The target is an antitoxin Xre/MbcA/ParS-like toxin-binding domain-containing protein from Piscinibacter gummiphilus, and the sequence used may be one domain of it.

Target sequence: MLAQWSRPIILSKIDDRNERMTMRRRMMREIADLAYQLEADRLKAKRWLAGRQLPDFGHRTIVEVVCEGDGEQVLRQLEKHQRLI

The site is mostly helical and mixes basic and hydrophobic side chains. The binder is an antibody Fv, with its heavy chain (HC) and light chain (LC) each numbered sequentially. Residues without a chain label belong to the target.

Starting design: VH: QVQLVQSGGEVKKPGASVKVSCKASGYTFTDSYISWVRQAPGQGLEWMGWINPKSGDTNYEQKFQGRVTMTTDTSTGTAYMELRSLTSDDTAVYYCARADVSDDGGYYSLGMDVWGQGTTVTVSS VL: DIQLTQSPDSLAVSLGERATINCKSSQSLYNSKYLVNLLAWYQQKPGQPPKLLIYWNMLPDSGVPDRFSGSGSGTDFTLTISSLQAEDVAVYYCQQGYSTPLTFGGGTKVDIK

Predicted structure:
């Protein structure tokens, strides 16, 4: 049982980490692009992306929310409200 | 439209001083720092320092400490960089750039997202 | 002071092909408060000021095409241009925003092969 899982689990963890990092970068890119579309003031948009503590997400920053796997929910809220949250 | 517009190029003799202006428009001048970056002919980019227009606080790179003064005029939205005791090594294009830094007790930079067009300073004998 | 070393000094890439630029920092640029690496990438065309492409090693500045992406962490960073266009011929600089004095890499010239 353990020998069967040890080699594929190690390779799967490496693949999962690389895939998660790629998905996180893509998610951050999508949120950033939408934020720039919704907020014409580029500096305000960048500050929102960097430091906004989202009230509906336990006051986590966007990076924290995306790293925890909840970035799609941020994207949906932006699309729903058509404004920075 | 956010813009930084710099004063025109200058030719100076060794020992003189130069003062470059940088007029900001299209955003609230006191909301972000102004960095000064220079580039000698055919060379890379060299950070000289920055100024917080809200407080007047400055941070100078060590090699310019004592030779550089950065100031702002918040009534006109203009930043200034004065470099004294010029030598031929100071021949460069001088840029101002808008830089955002953390104001919440942590330090970080969001990059320099708006740059002036550059001011060529030539120091020749 | 944090030293940034870029490689290669120059590269030539065929139109539509991938260009890869590396930047190595003498210290970690990871900021644990914000969970990001404080590295930026700039593009500079002849006679023009630098233009910000990527900040925090992963976020594009407004209007930057999606062919530009940043990757890596800690001390080793990469700018990738996934499909080189004619307008991408320029010099590229990395820059650390972790601590003063702010420092730049030496630049990487990208040309069309």
């Amino acid at each position: 049982m353990l020998a069967q899982w040890s080699r594929p689990i190690i390779l799967s963890k490496i693949d999962d980490r690389n895939e998660r990092m790629t998905m996180r970068r893509r998610m951050m890119r999508e949120i950033a692009d939408l934020a720039y579309q919704l907020e014409a003031d580029r500096l305000k948009a960048k500050r929102w992306l960097a430091g906004r503590q989202l009230p509906d997400f336990g006051h986590r920053t966007i990076v924290e929310v995306v790293c925890e796997g909840d970035g799609e929910q941020v994207l949906r809220q932006l699309e729903k409200h058509q404004r920075l949250i | 439209q956010v813009q930084l517009v710099q004063s025109g190029g200058e030719v100076k003799k060794p020992g003189a001083s130069v003062k470059v202006s940088c007029k900001a428009s299209g955003y609230t001048f006191t909301d972000s720092y102004i960095s000064w970056v220079r580039q000698a002919p055919g060379q890379g980019l060299e950070w000289m320092g920055w100024i917080n227009p809200k407080s007047g606080d400055t941070n100078y790179e060590q090699k310019f400490q004592g030779r550089v003064t950065m100031t702002t005029d918040t009534s006109t939205g203009t930043a200034y960089m004065e470099l004294r005791s010029l030598t031929s090594d100071d021949t460069a294009v001088y840029y101002c750039a808008r830089a955002d830094v953390s104001d919440d007790g942590g330090y970080y930079s969001l990059g320099m997202d708006v740059w002036g067009q550059g001011t060529t300073v030539t120091v020749s004998s | 002071d944090i030293q940034l070393t870029q490689s290669p000094d120059s590269l030539a890439v065929s139109l539509g092909e991938r260009a890869t630029i590396n930047c190595k920092s003498s210290q970690s640029l990871y900021n644990s408060k914000y969970l990001v690496n404080l590295l930026a990438w700039y593009q500079q065309k002849p006679g023009q000021p630098p233009k910000l492409l990527i900040y925090w090693n992963m976020l594009p500045d407004s209007g930057v095409p999606d062919r530009f992406s940043g990757s890596g962490s800690g001390t080793d960073f990469t700018l990738t241009i996934s499909s080189l266009q004619a307008e991408d011929v320029a010099v590229y600089y990395c820059q650390q925003g972790y601590s003063t004095p702010l420092t730049f890499g030496g630049g990487t010239k990208v040309d069309i092969k």

All structures here, and all gains, losses and ties, are computed rather than measured. Each trial alters the best design so far, called the incumbent.

## Trial 1: LC L35K

LC Leu35, in CDR-L1, lies against Glu64. Lysine is predicted to strengthen binding, and the swap is kept. It preserves the contact and adds a salt bridge, probably because its long chain can pack like leucine while presenting a positive charge to the acid.

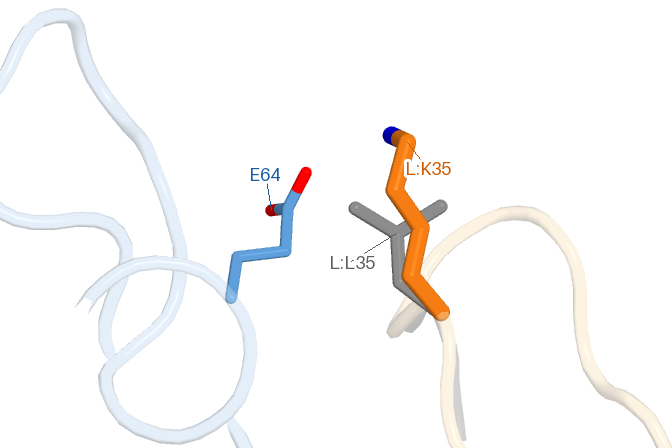
LC L35K beside Glu64, with the old binder overlaid on the new pose; in close-ups, old side chains are gray, new ones orange and target residues blue. Each close-up shows one of several predicted models, with close polar atoms joined by dashes; only those that persist from model to model count as bonds in the text.

## Trial 2: HC L110D

HC Leu110, in CDR-H3, makes a backbone hydrogen bond to Lys46. Aspartate is predicted to weaken binding. It only grazes Lys46 and loses that bond, suggesting that the side chain helps position the loop.

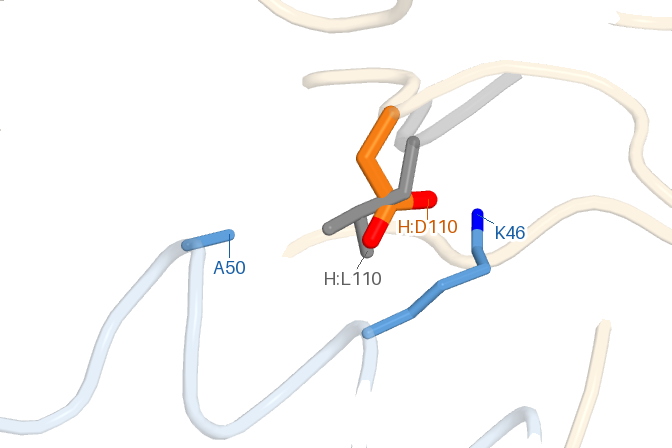
HC L110D with Lys46 and Ala50.

## Trial 3: HC D31F/G111D

HC Asp31, in CDR-H1, has a backbone hydrogen bond to Arg47, while HC Gly111, in CDR-H3, brushes Lys46. The pair is predicted to be severely damaging. HC Phe31 retains the bond and HC Asp111 gains a salt bridge to Lys46, though LC Ser62 leaves Arg42. Replacing glycine may strain the loop, but the swaps cannot be separated here.

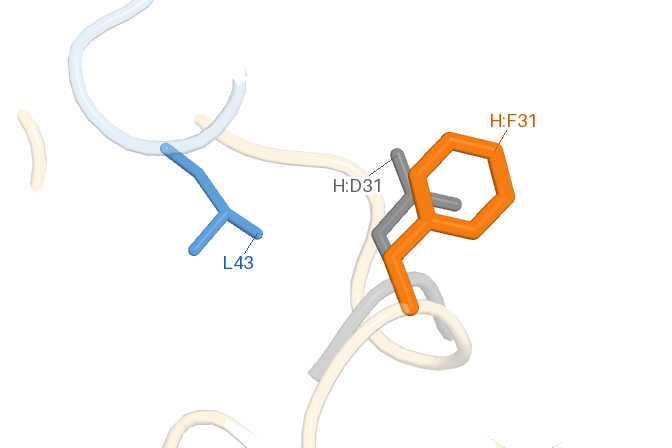
HC D31F near Leu43.

## Trial 4: HC Y107K/LC M58L

HC Tyr107, in CDR-H3, has no stable target contact, and LC Met58, in CDR-L2, rests on Val63 and Cys67. Together the swaps are predicted to be advantageous, and both enter the incumbent. HC Lys107 also stays clear of the target, and LC Leu58 only skims Met28 and Val63. The contacts explain neither the gain nor which swap supplies it.

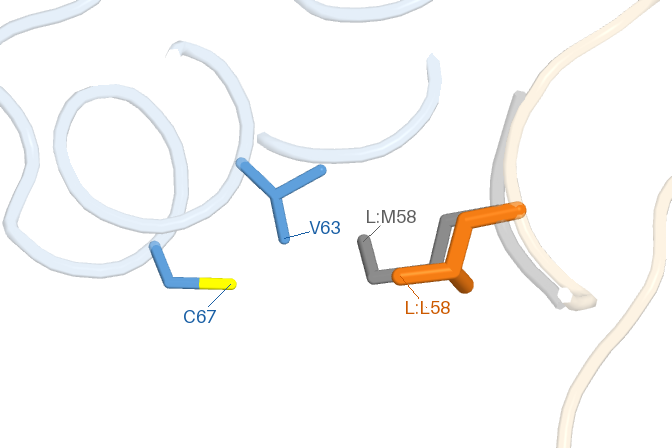
LC M58L with Val63 and Cys67.

## Trial 5: HC D100M/LC Y55D

HC Asp100, in CDR-H3, packs against Leu43 and Arg47 and forms a salt bridge with the latter. Framework residue LC Tyr55 lies along Lys46 and hydrogen-bonds to its backbone. The combination is predicted to weaken binding greatly. HC Met100 keeps the packing without the charge, while LC Asp55 trades the tyrosine's contacts for a salt bridge to Lys46. HC Leu110 and HC Asp113 lose their bonds to Lys46, so the new ion pair probably costs an established network.

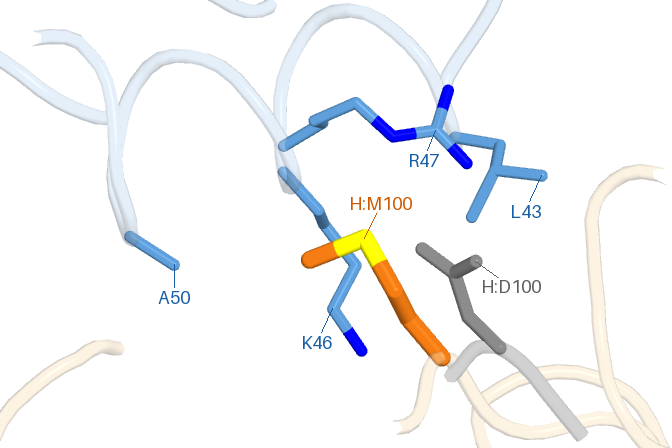
HC D100M with Leu43, Lys46, Arg47 and Ala50.

## Trial 6: LC P60D

LC Pro60, in CDR-L2, sits against Arg29 and Ala32 and makes a backbone hydrogen bond to Tyr36. Aspartate is predicted to be highly damaging. It keeps that bond and pairs with Arg29, but the packing disappears, as does the backbone bond from LC Phe68 to Arg29. Proline's rigid, nonpolar ring likely matters more than charge matching.

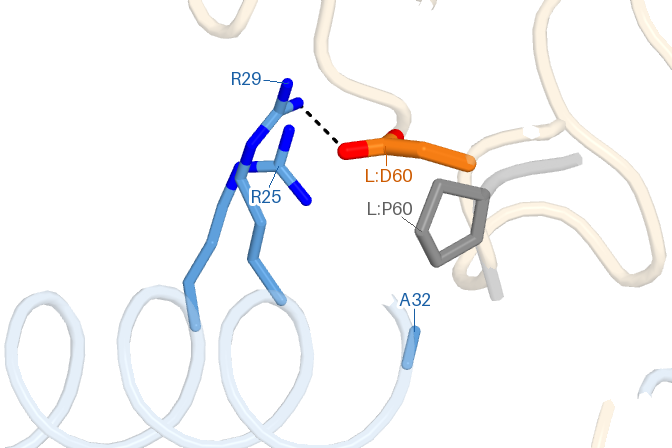
LC P60D among Arg25, Arg29 and Ala32.

## Trial 7: HC R98M

HC Arg98, in CDR-H3, stands near the like-charged Arg42. Methionine is predicted to be tolerated, with no clear gain, so the incumbent stays. It packs against Arg42, and HC Asp100 moves its salt bridging from Arg47 to Arg42 and Lys46. Relief of repulsion may be offset by this rearrangement.

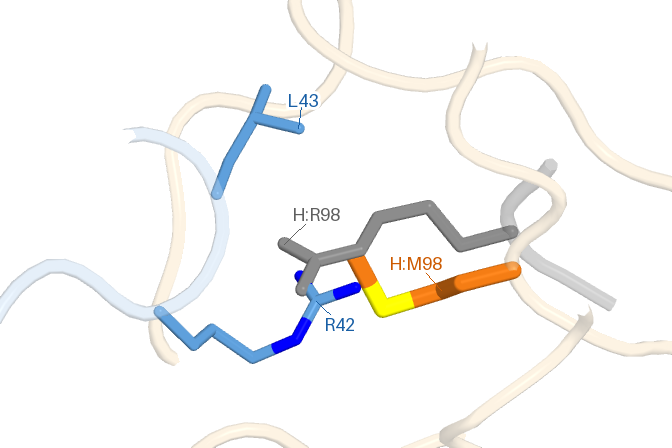
HC R98M beside Arg42 and Leu43.

## Trial 8: HC L110V

Valine replaces HC Leu110, whose backbone bonds to Lys46. The swap is predicted to weaken binding. Valine scarcely reaches Lys46 or Ala50, and the bond is again lost, so hydrophobic character alone seems insufficient.

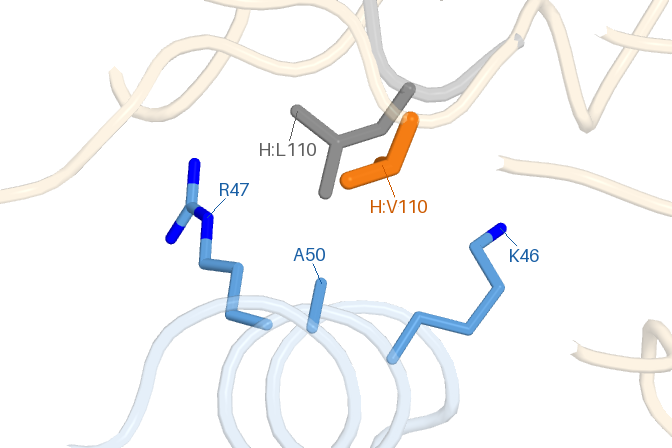
HC L110V with Lys46, Arg47 and Ala50.

## Trial 9: HC S32K/LC Y55F

HC Ser32, in CDR-H1, lightly touches Leu43 and Arg47, and LC Tyr55 packs and hydrogen-bonds at Lys46. These swaps are predicted to weaken binding sharply. HC Lys32 reaches Leu43 but brings positive charge near Arg47. LC Phe55 still packs but lacks the bonding hydroxyl, and the backbone bonds of HC Asp31 and HC Leu110 vanish. Repulsion and the missing hydroxyl are both plausible causes.

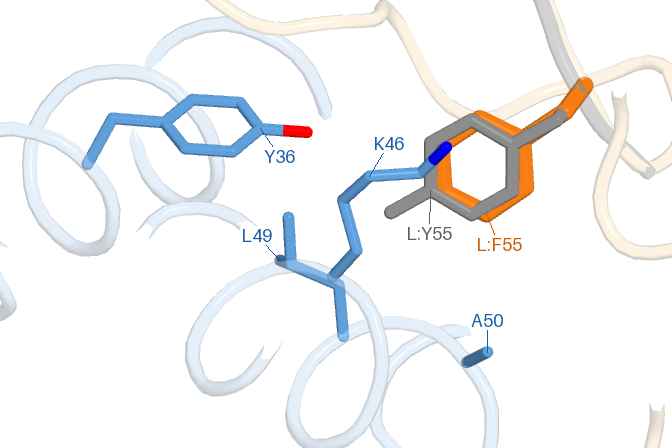
LC Y55F with Tyr36, Lys46, Leu49 and Ala50.

## Trial 10: HC S32R/L110I

HC Ser32 has only glancing contact with Leu43 and Arg47, while HC Leu110 bonds to Lys46. The pair is predicted to be damaging. HC Arg32 meets Leu43 but approaches Arg47, and HC Asp100 loses its packing on both. HC Ile110 touches Ala50 without the Lys46 bond. Each swap echoes an earlier loss, so either could be responsible.

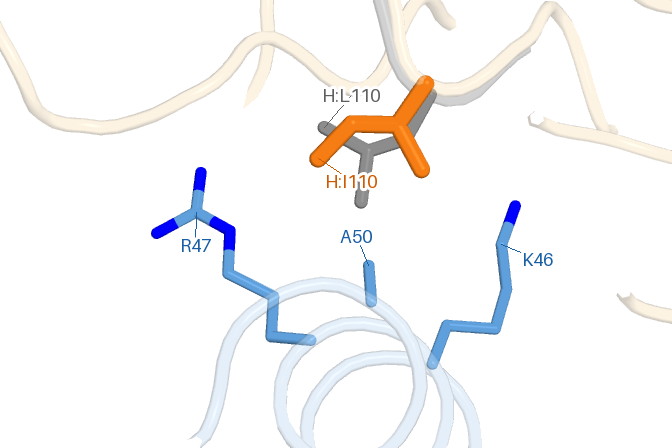
HC L110I with Lys46, Arg47 and Ala50.

## Trial 11: HC K54N/LC P60E

HC Lys54, in CDR-H2, makes no lasting target contact, whereas LC Pro60 engages Arg29, Ala32 and Tyr36. Together the swaps are predicted to weaken binding substantially. HC Asn54 remains out of contact. LC Glu60 forms salt bridges with Arg25 and Arg29 but gives up Ala32 and Tyr36, and LC Leu59 leaves Leu49 and Ala50. Given trial 6, losing proline is the likelier cause.

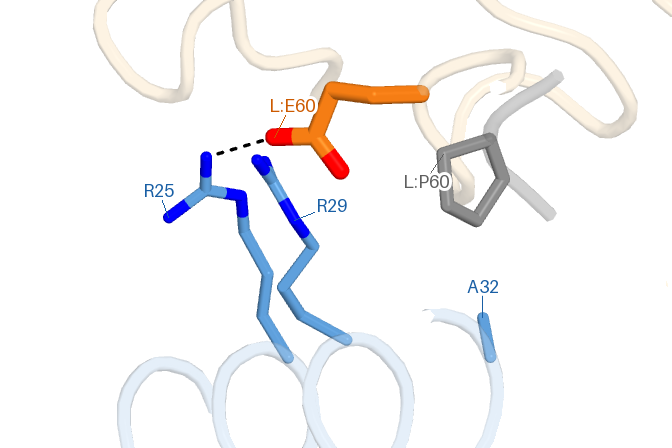
LC P60E among Arg25, Arg29 and Ala32.

## Trial 12: HC G111E

HC Gly111 lies at the edge of contact with Lys46. Glutamate is predicted to be very damaging. It forms a salt bridge with Lys46, but the HC Leu110 backbone bond and the HC Asp113 salt bridge to Arg42 are lost. As in trial 3, the loop may need glycine's small size or flexibility.

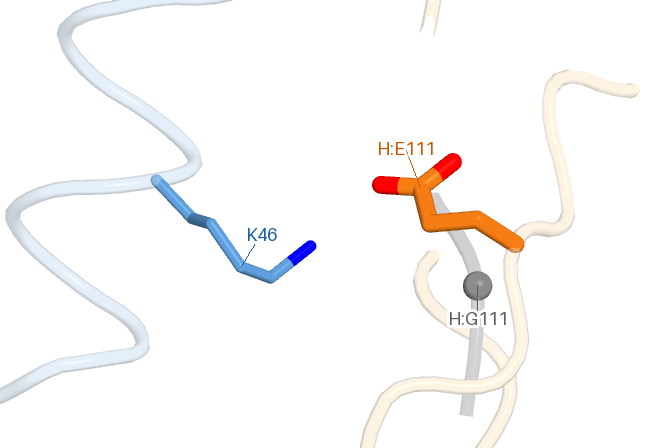
HC G111E beside Lys46.

## Trial 13: HC D113F

HC Asp113, in CDR-H3, forms salt bridges with Arg42 and Lys46, packs against Lys46 and has a backbone bond to Arg42. Phenylalanine is predicted to leave binding about unchanged and is not adopted. It keeps the backbone bond and covers Arg42, Leu43 and Lys46, while LC Asp61 picks up a salt bridge to Lys46. These gains apparently balance the lost ion pairs.

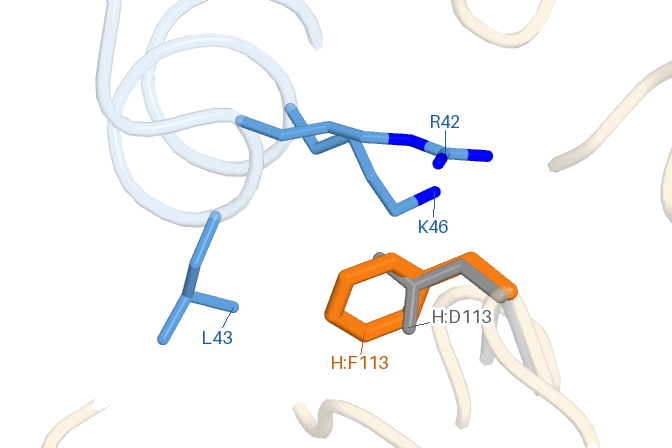
HC D113F with Arg42, Leu43 and Lys46.

## Trial 14: HC L110F/LC L58N

HC Leu110 bonds to Lys46, and LC Leu58 brushes Met28 and Val63. The two swaps are predicted to weaken binding markedly. Neither new residue holds a target contact, and LC Asp66 leaves Arg29. The lost Lys46 bond probably contributes, although the share of each swap is unknown.

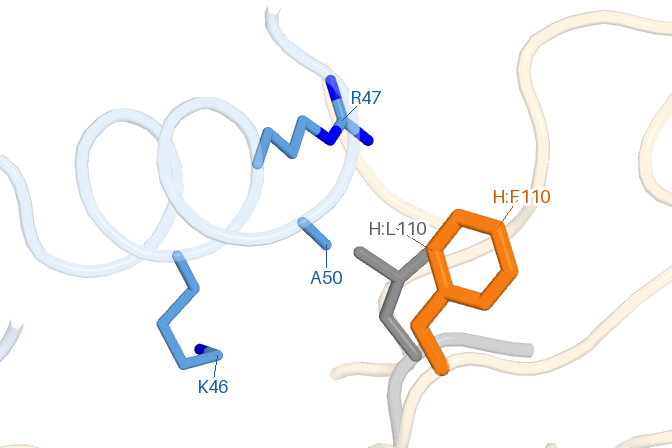
HC L110F with Lys46, Arg47 and Ala50.

## Trial 15: LC L38I

LC Leu38, in CDR-L1, has no persistent contact with the target. Isoleucine is predicted to be advantageous and joins the incumbent. It makes no contact either, but HC Leu110 now packs against Arg47. The effect is presumably indirect, perhaps through the seating of neighboring loops.

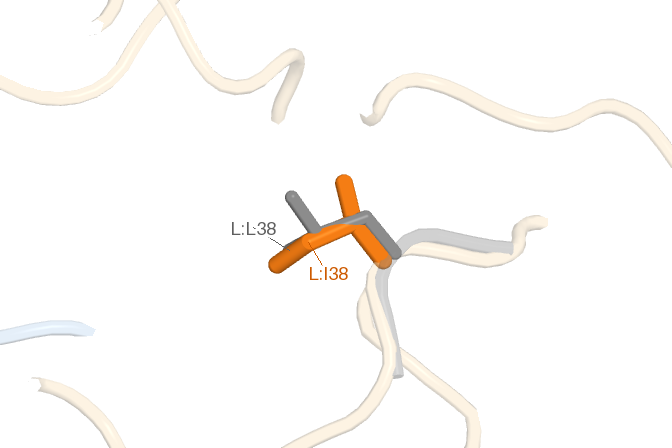
LC L38I, with no target residue close enough to be drawn.

## Trial 16: HC D31G/LC L59F

HC Asp31 has its backbone bond to Arg47, and LC Leu59, in CDR-L2, nestles against Met28, Leu49 and Ala50. The pair is predicted to weaken binding. HC Gly31 retains the bond, and LC Phe59 extends the packing to Val63. However, LC Tyr55 switches its hydrogen bond from Lys46 to Tyr36, and HC Asp113 loses its packing. The larger ring may shift the interface, though a cost from glycine cannot be excluded.

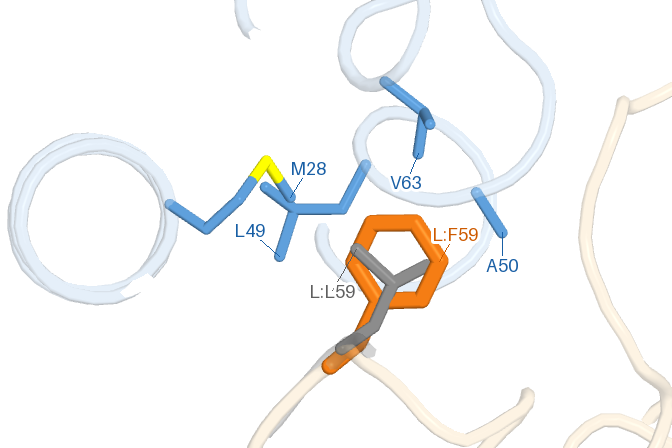
LC L59F among Met28, Leu49, Ala50 and Val63.

## Trial 17: HC D31E/LC L59R

HC Asp31 bonds to Arg47, while LC Leu59 occupies the hydrophobic patch of Met28, Leu49 and Ala50. The combination is predicted to be severely damaging. The complex cannot be modelled reliably, so no new contacts can be assigned. Placing a charge in that patch is a plausible but unisolated cause.

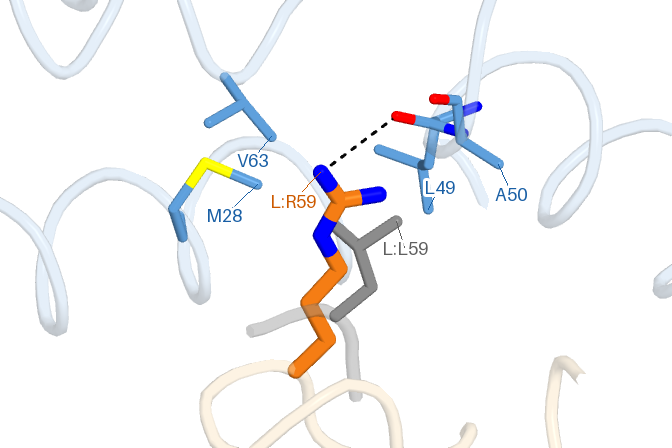
LC L59R with Met28, Leu49, Ala50 and Val63.

## Trial 18: HC D100W/D113F

HC Asp100 touches Leu43 and pairs with Arg47, and HC Asp113 pairs with Arg42 and Lys46. Replacing both is predicted to weaken binding. HC Trp100 packs against Leu43 and Arg47, and HC Phe113 against Arg42, Leu43 and Lys46, but all three salt bridges are gone. Since HC D113F alone was neutral, the cost likely comes from HC D100W or from removing both acids together.

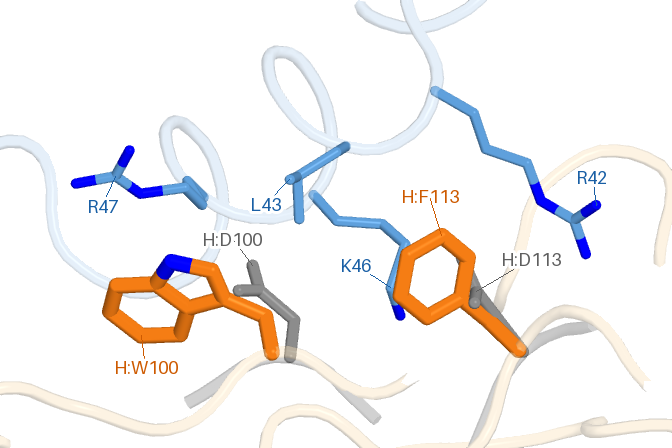
HC D100W/D113F with Arg42, Leu43, Lys46 and Arg47.

## What the predictions favor

The best design comes from trial 15 and carries HC Y107K and LC L35K/L38I/M58L. It is predicted to bind far more strongly than the start, with a confidently modelled interface.

Final design: VH: QVQLVQSGGEVKKPGASVKVSCKASGYTFTDSYISWVRQAPGQGLEWMGWINPKSGDTNYEQKFQGRVTMTTDTSTGTAYMELRSLTSDDTAVYYCARADVSDDGGKYSLGMDVWGQGTTVTVSS VL: DIQLTQSPDSLAVSLGERATINCKSSQSLYNSKYKVNILAWYQQKPGQPPKLLIYWNLLPDSGVPDRFSGSGSGTDFTLTISSLQAEDVAVYYCQQGYSTPLTFGGGTKVDIK

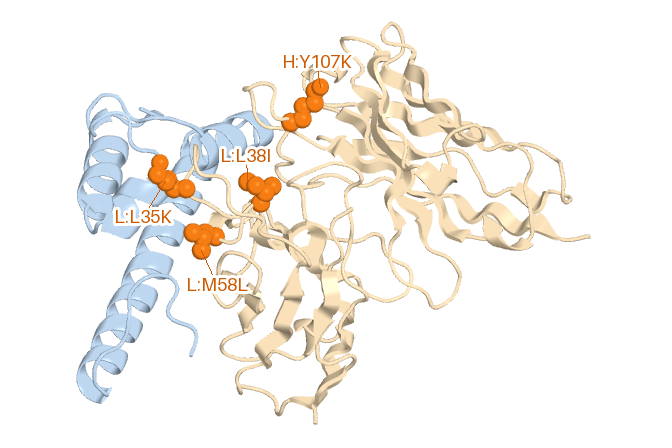
The whole final complex, with the target in pale blue, the binder in pale orange and side chains that differ from the start as orange spheres.

CDR-H3, CDR-L2 and the adjoining LC framework carry most of the interface. Around Arg42, Lys46 and Arg47, the predictions favor an acid at HC 100, leucine at HC 110, glycine at HC 111 and tyrosine at LC 55. HC 113 accepts aspartate or phenylalanine, and HC 98 arginine or methionine. LC 59 appears best served by leucine against Met28, Leu49 and Ala50, and LC 60 by proline against Arg29 and Ala32. Lysine at LC 35 complements Glu64, while isoleucine at LC 38 seems to help indirectly.

The predictions argue against adding acids simply because the site is basic: designs with new salt bridges from HC 111, LC 55 or LC 60 all fare much worse. Positive charge at HC 32 or LC 59 also looks best avoided, although both were tried only in pairs. New charges are favored where they complement the target while preserving the existing packing and backbone hydrogen bonds.